User: How can an antibody grip a surface where charged side chains, which favor water, lie among hydrophobic ones, which favor burial? That is the problem at this site on N(4)-acetylcytidine amidohydrolase from Enterobacteriaceae.

Target sequence: MQPNDITFFQRFQNDILAGRKTITIRDASESHFKAGDVLRVGRFEDDGYFCTIEVTGTSTVTLDTLNEKHAQQENMSLDELKRVIAEIYPNQTQFYVIDFKCL

Starting antibody Fv: VH: EVQLVQSGAEVKKPGSSVKVSCKASGGTFDDYTISWVRQAPGQGLEWMGVILPILGLTNYAQKFQGRVTITADESTSTAYMELSSLRSEDTAVYYCARSKFFGTGYDYWGQGTLVTVSS VL: NFMLTQPHSVSESPGKTVTISCTRSSGSIGSNYVQWYQQRPGSAPTTVIYENSKRPSGVPDRFSGSIDSSSNSASLTISGLKTEDEADYYCQSADRKEIIEVFGGGTKLTVL

Folding the sequences together gives this model.
């Protein structure tokens, strides 16, 4: 079995599979992906594989420069997006945007 | 003025289950993390698990995996912890506690619920 | 999975200063916040320090928290000890990757 390259919380699985969620926002520990990378995707909760994604672009953002386009690509309101990021990364302000499509 | 009000004390037989409630008075659980912590008589605090509603996530200490279920009901601002297959060593005071974010400390504690497991 | 180790008990006279240690067994103490809780007999715990060194509203400034990376530990320091400070004290920290929290074993503070 090949290990998963990246995980998402289970709440995001259906949005990823349906193409409603097309970016993820990560800290520096996951800043190494590049456009063209093909990644196995698992659930954070059980490491269960559920899809393969292709990275289509990368960029950087700060908590202050998050905007409505990021929120739309995440399939949530901007306020909700900021709360999700603060829950995961409560003491960080510098982030990496990974654009992707589900294969 | 948020208060976390827990359900009353319970006496249970070995092998049964208990479900403890934790209701926010003067607030909500919508964006807050709720943890459950227990304390056996004369013992220290023991973390049992957490629900993170904003992430749709629950997680449990390995010791309780398979026996504990933590849920929340947003419409009533109430969290629940259910512990199954009870044994005498599960006799403890059970606390709920709220935090703004996971790992940042609890800003409110429930009053505690004594669960006694005896035959 | 990691442990937090505290002394079982400490004692000191009123007006003096006590320090309670909390040593993390694996992973860096500085990678996750440390909290301190006070518990008097028969009562629920209350938070006296959160996010390493912050005090909730109503906690006197004689309570302070600190981190020491070289010993991989946190400390709760209580100056100007009062008899009402006699309680059990617990440190707590987390592992954000595994989404778990861990309490120290607790320290009984006696004010003589």
């Amino acid at each position: 079995m090949q290990p998963n390259d990246i995980t998402f919380f289970q709440r995001f699985q259906n949005d990823i599979l349906a193409g409603r969620k097309t970016i993820t926002i990560r800290d520096a520990s996951e800043s190494h992906f590049k456009a063209g990378d093909v990644l196995r995707v698992g659930r954070f909760e059980d490491d269960g594989y559920f899809c393969t994604i292709e990275v289509t672009g990368t960029s950087t953002v700060t908590l202050d420069t998050l905007n409505e386009k990021h929120a739309q690509q995440e399939n949530m309101s901007l306020d909700e997006l900021k709360r999700v990021i603060a829950e995961i990364y409560p003491n960080q302000t510098q982030f990496y945007v990974i654009d992707f499509k589900c294969l | 003025e948020v208060q976390l009000v827990q359900s009353g004390a319970e006496v249970k037989k070995p092998g049964s289950s208990v479900k403890v409630s934790c209701k926010a008075s003067g607030g909500t659980f919508d964006d807050y993390t709720i943890s459950w912590v227990r304390q056996a008589p004369g013992q220290g605090l023991e973390w049992m698990g957490v629900i993170l509603p904003i992430l749709g996530l629950t997680n449990y200490a390995q010791k309780f995996q398979g026996r504990v279920t933590i849920t929340a009901d947003e419409s009533t601002s109430t969290a629940y912890m259910e512990l199954s297959s009870l044994r005498s060593e599960d006799t403890a005071v059970y606390y709920c506690a709220r935090s703004k974010f996971f790992g940042t400390g609890y800003d409110y504690w429930g009053q505690g619920t004594l669960v006694t497991v005896s035959s | 999975n990691f442990m937090l180790t505290q002394p079982h008990s400490v004692s000191e006279s009123p007006g003096k200063t006590v320090t309670i240690s909390c040593t993390r067994s694996s992973g860096s103490i500085g990678s996750n916040y440390v909290q301190w809780y006070q518990q008097r007999p028969g009562s629920a715990p209350t938070t006296v320090i959160y996010e390493n060194s912050k005090r909730p509203s109503g906690v006197p400034d004689r309570f302070s928290g600190s981190i020491d990376s070289s010993s991989n530990s946190a400390s709760l320091t209580i100056s100007g000890l009062k008899t009402e400070d006699e309680a059990d004290y617990y440190c707590q920290s987390a592992d954000r990757k595994e989404i778990i929290e861990v309490f120290g074993g607790g320290t009984k503070l006696t004010v003589l």

Expert: It has to cover nonpolar surface while leaving charges with partners or water. All structures and outcomes here are computed, and none of these antibodies has been made or measured. Numbering is sequential along each chain, with no antibody scheme applied.

User: What does light-chain Ile99Trp do in CDR-L3?

Expert: Predicted affinity decreases sharply, so the start remains the working design. Isoleucine rests against target Phe44, whereas the tryptophan variant cannot be placed reliably. The indole may be too bulky for that space.

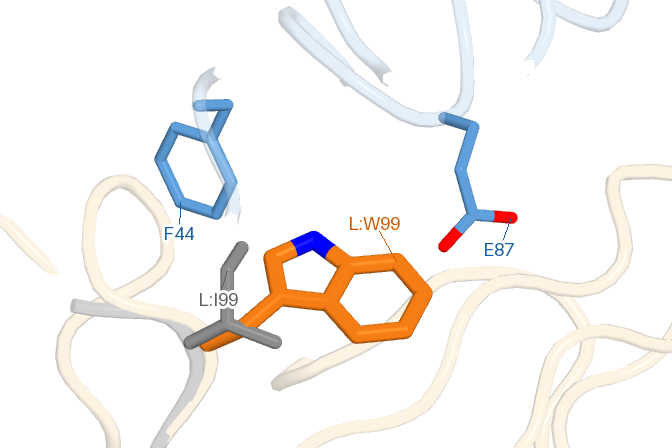
Light-chain Ile99Trp is overlaid on the earlier pose, with the old side chain gray, the new one orange, and target Phe44 and Glu87 blue. The close-ups each come from a single predicted structure, whose polar contacts are dashed; the text counts only contacts that most of the models share.

User: And heavy-chain Gly56Glu, in CDR-H2?

Expert: On its own, it is expected to hurt badly and is dropped. Glycine grazes target Arg11, and although glutamate could complement that charge, no dependable complex emerges. The contacts do not explain why.

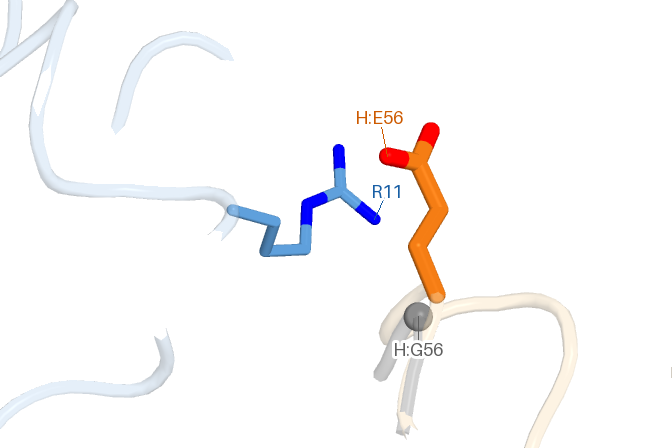
Heavy-chain Gly56Glu is shown beside target Arg11.

User: What about heavy-chain Leu52Ile, Lys100Pro and Phe101Ile together?

Expert: Predicted affinity decreases steeply, and the set is discarded. Beforehand, Leu52 in CDR-H2 lies against target Glu87, while in CDR-H3 Lys100 brushes it and Phe101 covers it and Ala86. Afterward the binding geometry is uncertain. Proline might distort the loop, but this trial isolates no change.

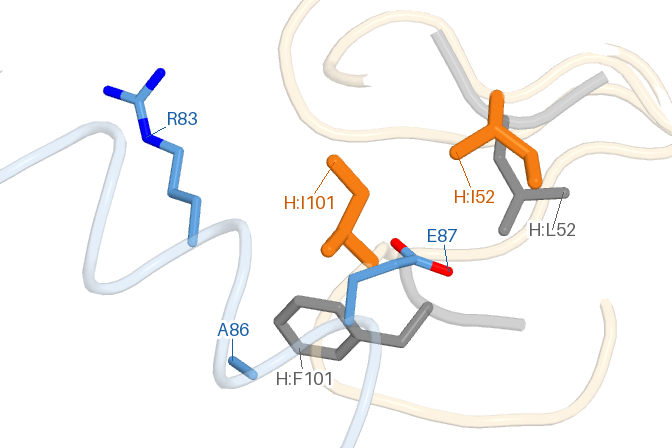
Heavy-chain Phe101Ile and Leu52Ile are overlaid on the earlier pose near target Arg83, Ala86 and Glu87.

User: Suppose heavy-chain Asp30Asn and Gly56Glu come with light-chain Glu98Lys?

Expert: Predicted affinity increases, making this the working design. Heavy-chain Glu56 now lies against target Arg11, and light-chain Lys98 just reaches target Phe44. Heavy-chain position 30 still makes no lasting contact, and heavy-chain Ile54 leaves target Val84. Removing two negative charges may make the added glutamate acceptable, but credit belongs to the combination.

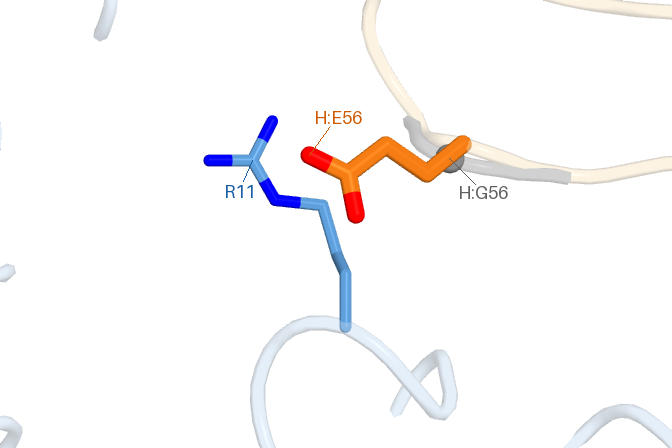
Heavy-chain Gly56Glu appears with target Arg11.

User: How does heavy-chain Leu55Asp fare?

Expert: It is expected to hurt greatly, so leucine stays. This CDR-H2 residue nestles among target Phe9, Val84, Glu87 and Ile88, and the variant has no convincing placement. Aspartate probably pays to shed water in a largely hydrophobic patch, next to another negative charge.

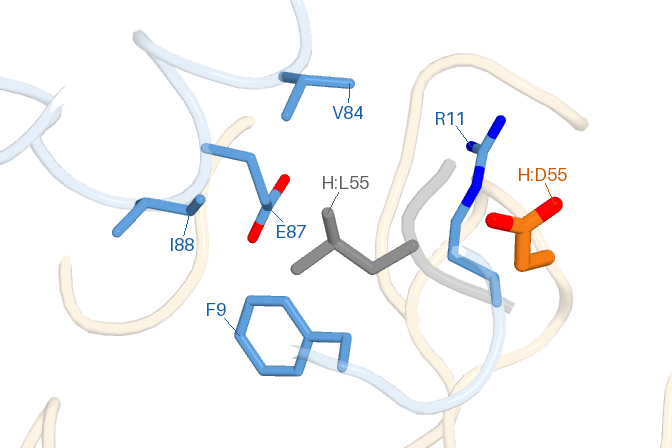
Heavy-chain Leu55Asp is overlaid on the earlier pose among target Phe9, Arg11, Val84, Glu87 and Ile88.

User: And heavy-chain Phe101Ser?

Expert: Predicted affinity is about unchanged, and phenylalanine is kept. Its ring contacts target Ala86, Glu87 and Pro90. Serine still meets the latter two and hydrogen-bonds to the Ala86 backbone, perhaps compensating for the missing ring.

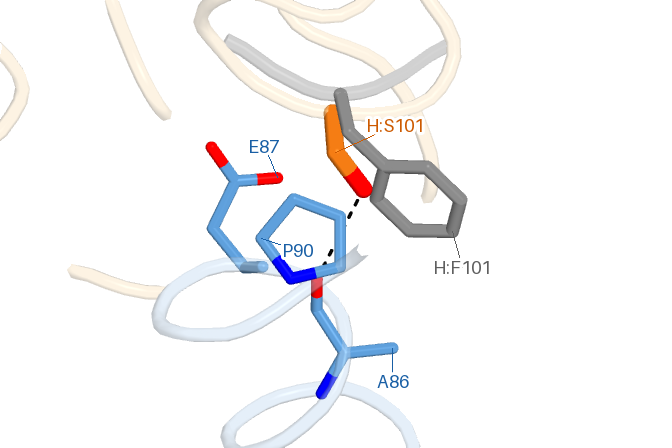
Heavy-chain Phe101Ser is shown with target Ala86, Glu87 and Pro90.

User: What follows from heavy-chain Thr33Asn, in CDR-H1?

Expert: This change is expected to help and joins the working design. Both residues hydrogen-bond to target Glu87, though the longer amide may offer better geometry. Heavy-chain Ile54 gains target Glu80 and Val84, and light-chain Ile99 gains target Phe9, while heavy-chain Leu52 loosens from Glu87.

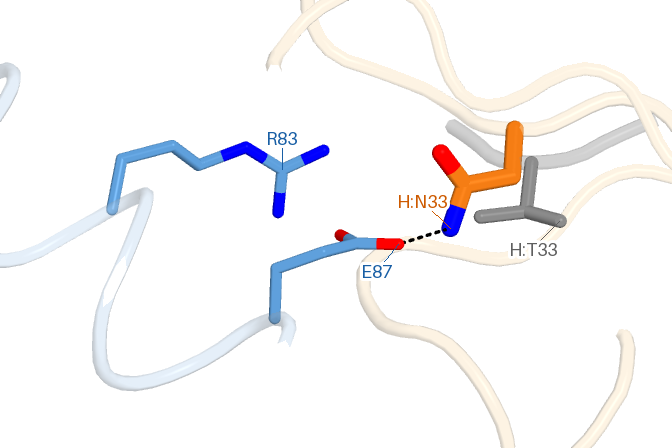
Heavy-chain Thr33Asn appears beside target Arg83 and Glu87.

User: What about heavy-chain Ile54Tyr, in CDR-H2?

Expert: Predicted affinity decreases, so isoleucine remains. The backbone hydrogen bond to target Arg11 survives, but tyrosine trades target Glu80, Val84 and Glu87 for Arg83. That seems a poorer fit along the helix, even though heavy-chain Leu52 regains Glu87.

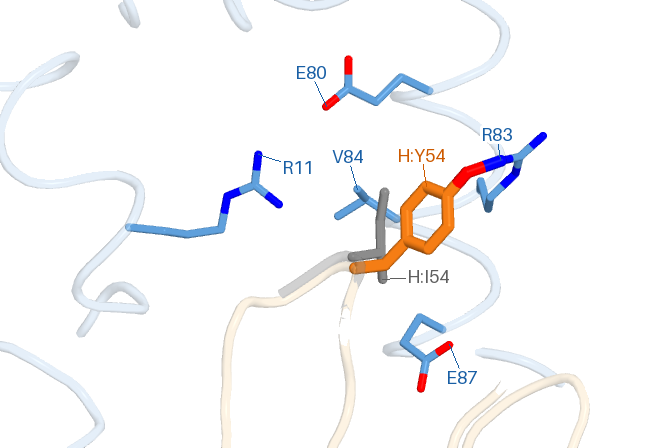
Heavy-chain Ile54Tyr is shown with target Arg11, Glu80, Arg83, Val84 and Glu87.

User: And heavy-chain Phe102Tyr, in CDR-H3?

Expert: The added hydroxyl is expected to hurt and is left out. Either residue hydrogen-bonds through its backbone to target Glu87, so the contacts leave this loss unexplained.

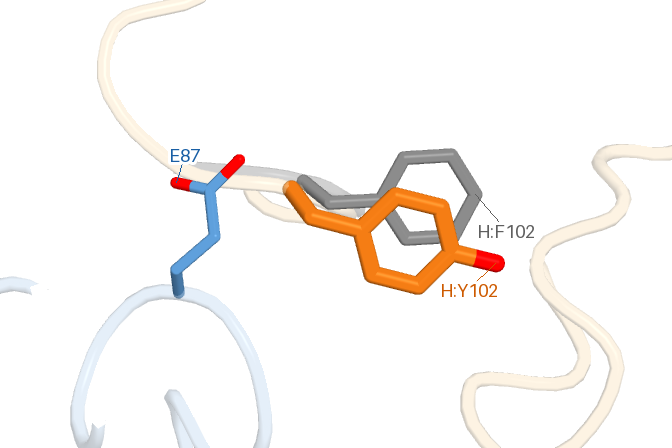
Heavy-chain Phe102Tyr appears beside target Glu87.

User: How does heavy-chain Ile54Val compare?

Expert: Predicted affinity holds about level, and the working design stands. The smaller valine keeps the backbone bond to target Arg11 and the contact with Val84, exchanging Glu80 and Glu87 for Arg83. Isoleucine's extra carbon appears dispensable.

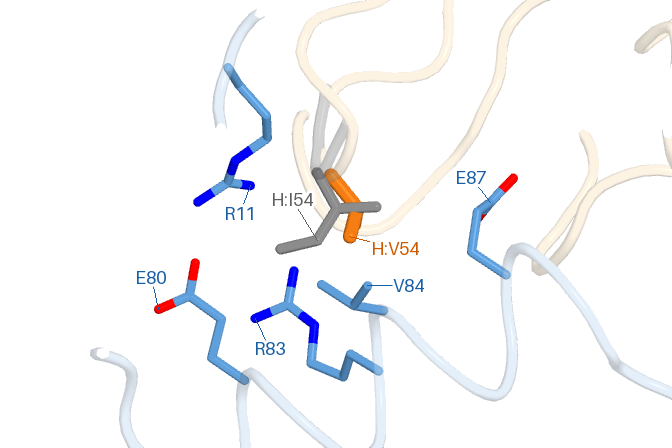
Heavy-chain Ile54Val is drawn among target Arg11, Glu80, Arg83, Val84 and Glu87.

User: What if heavy-chain Leu55Tyr accompanies light-chain Tyr33Ala and Ile99Tyr?

Expert: A large decrease in predicted affinity rules the set out. In the working design, heavy-chain Leu55 meets target Phe9, Glu87 and Ile88, and light-chain Ile99 meets Phe9 and Phe44. Light-chain Tyr33, in CDR-L1, lies against target Pro90 and Asn91 and hydrogen-bonds to the Pro90 backbone. The variant has no trustworthy bound arrangement. Crowding by the new rings or loss of the old one could be responsible.

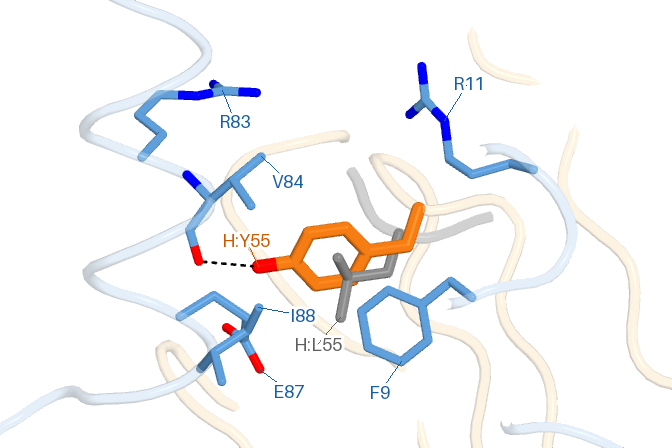
Heavy-chain Leu55Tyr is shown with target Phe9, Arg11, Arg83, Val84, Glu87 and Ile88.

User: And heavy-chain Lys100Ala?

Expert: Little difference in affinity is expected, and lysine stays. Both residues only skim target Glu87, suggesting that the long side chain contributes little. Light-chain Lys97 gains a salt bridge to target Asp27, while heavy-chain Ile54 loses target Glu80 and heavy-chain Phe101 loses Glu87.

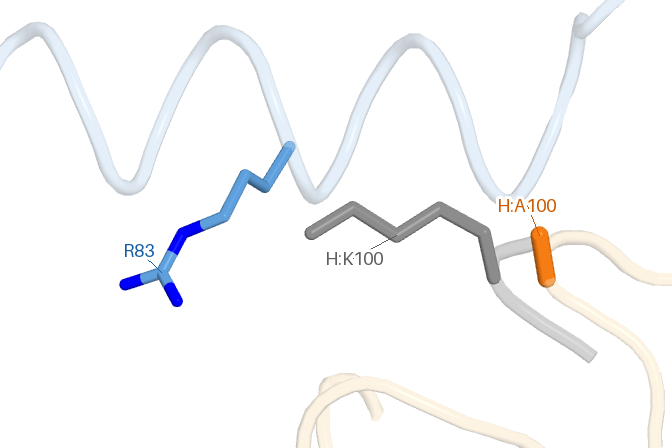
Heavy-chain Lys100Ala appears with target Arg83.

User: What does heavy-chain Ile54Trp do?

Expert: Predicted affinity scarcely moves, so isoleucine is retained. Tryptophan keeps the backbone bond to target Arg11 and the Glu80 contact, replacing Val84 and Glu87 with Arg83. Light-chain Lys97 again pairs with target Asp27, and heavy-chain Phe101 loses Glu87. Since this larger ring is tolerated, bulk alone cannot explain tyrosine's result.

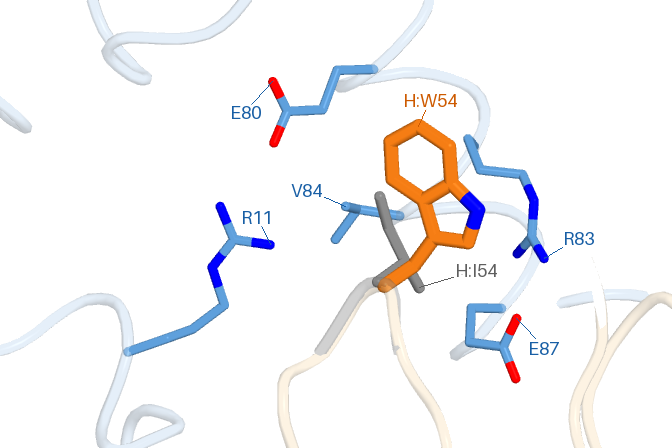
Heavy-chain Ile54Trp is shown among target Arg11, Glu80, Arg83, Val84 and Glu87.

User: And heavy-chain Asn33Tyr?

Expert: It is expected to hurt severely, and asparagine stays. The amide hydrogen-bonds to target Glu87, but with tyrosine the antibody finds no reliable position. A site that accepts threonine and asparagine may lack room for a ring.

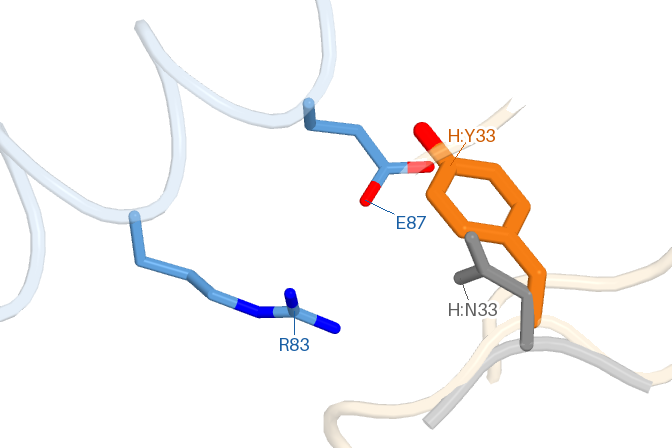
Heavy-chain Asn33Tyr is overlaid on the earlier pose beside target Arg83 and Glu87.

User: How about heavy-chain Leu52Val and Leu57Met with light-chain Tyr33Phe?

Expert: Predicted affinity decreases, and none is kept. Heavy-chain Val52 sits more closely against target Glu87, but heavy-chain Met57 retains only target Phe9, losing Phe44 and Glu45. Light-chain Phe33 keeps target Asn91 but loses both the contact and hydrogen bond with Pro90, and light-chain Ile99 leaves Phe9. The thinner interface plausibly matters, though the changes cannot be separated.

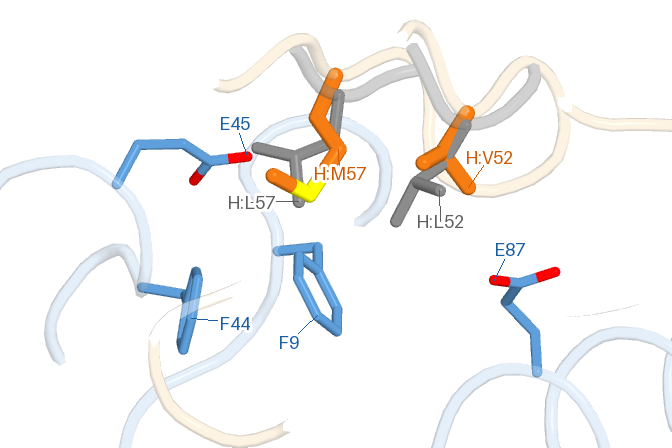
Heavy-chain Leu57Met and Leu52Val appear with target Phe9, Phe44, Glu45 and Glu87.

User: And heavy-chain Glu56Gly and Lys100Pro with light-chain Lys97Arg?

Expert: Together they are expected to hurt, leaving the working design unchanged. Light-chain Arg97 hydrogen-bonds to target Ser29, where lysine only brushed Phe44. However, glycine gives up most contact with target Arg11, and proline still only skims Glu87. Light-chain Tyr33 trades packing against target Pro90 for a hydrogen bond to Asn91, and heavy-chain Ile54 loses target Glu80. Lost packing or a constrained loop may outweigh the new bonds.

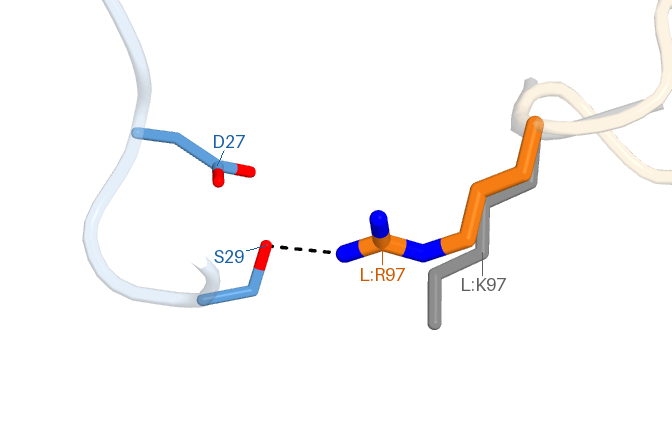
Light-chain Lys97Arg is shown near target Asp27 and Ser29.

User: What happens with heavy-chain Thr104Asp, in CDR-H3?

Expert: Predicted affinity decreases greatly, so threonine stays. It rests against target Pro90, whereas aspartate makes no persistent contact, probably because a carboxylate suits that nonpolar ring poorly. Light-chain Tyr33 also loses its packing there while bonding to target Asn91, and heavy-chain Ile54 loses target Glu87.

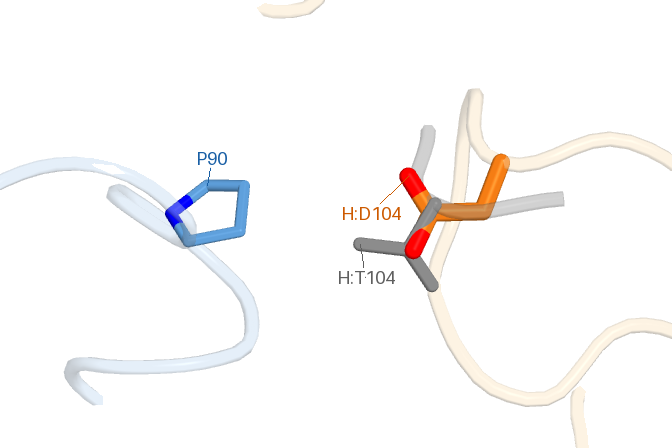
Heavy-chain Thr104Asp appears beside target Pro90.

User: And heavy-chain Leu52Ile alone?

Expert: Predicted affinity increases, and the change is carried forward. Leucine only grazes target Glu87, while isoleucine settles against it, although heavy-chain Ile54 loses target Glu80. Branching nearer the backbone may fit better here. Valine makes that contact too, but its accompanying changes obscure its effect.

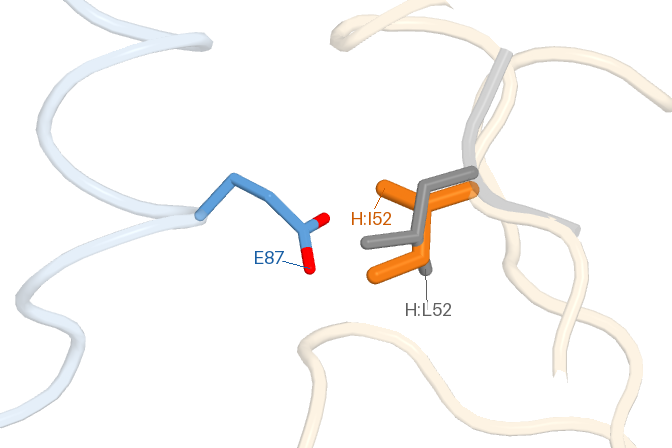
Heavy-chain Leu52Ile is shown with target Glu87.

User: Which design ranks highest overall?

Expert: This last one, with predicted affinity far above the start. It carries heavy-chain Asp30Asn, Thr33Asn, Leu52Ile and Gly56Glu, plus light-chain Glu98Lys, and its interface is modelled with confidence.

Final sequence: VH: EVQLVQSGAEVKKPGSSVKVSCKASGGTFNDYNISWVRQAPGQGLEWMGVIIPILELTNYAQKFQGRVTITADESTSTAYMELSSLRSEDTAVYYCARSKFFGTGYDYWGQGTLVTVSS VL: NFMLTQPHSVSESPGKTVTISCTRSSGSIGSNYVQWYQQRPGSAPTTVIYENSKRPSGVPDRFSGSIDSSSNSASLTISGLKTEDEADYYCQSADRKKIIEVFGGGTKLTVL

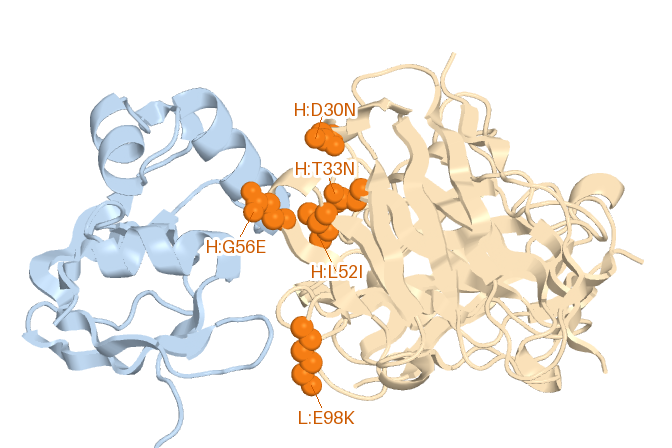
The final complex shows the target in pale blue and the binder in pale orange, with side chains that differ from the start as orange spheres.

User: What does this target want from a binder?

Expert: The predictions favor surrounding target Glu87 with hydrogen bonds from heavy-chain Asn33 and the Phe102 backbone, with branched Ile52 alongside. They favor aliphatic residues at heavy-chain 55 and 57 and light-chain 99 over target Phe9, Phe44 and Ile88, and uncharged heavy-chain Thr104 against target Pro90. Heavy-chain Asp31 pairs with target Arg83, and heavy-chain Glu56 meets target Arg11, though that glutamate is favored only with its accompanying charge changes.

Heavy-chain 54 tolerates valine or tryptophan, 100 alanine, and 101 serine. The predictions argue against aspartate at heavy-chain 55 or 104, tyrosine at heavy-chain 33, 54 or 102, and tryptophan at light-chain 99.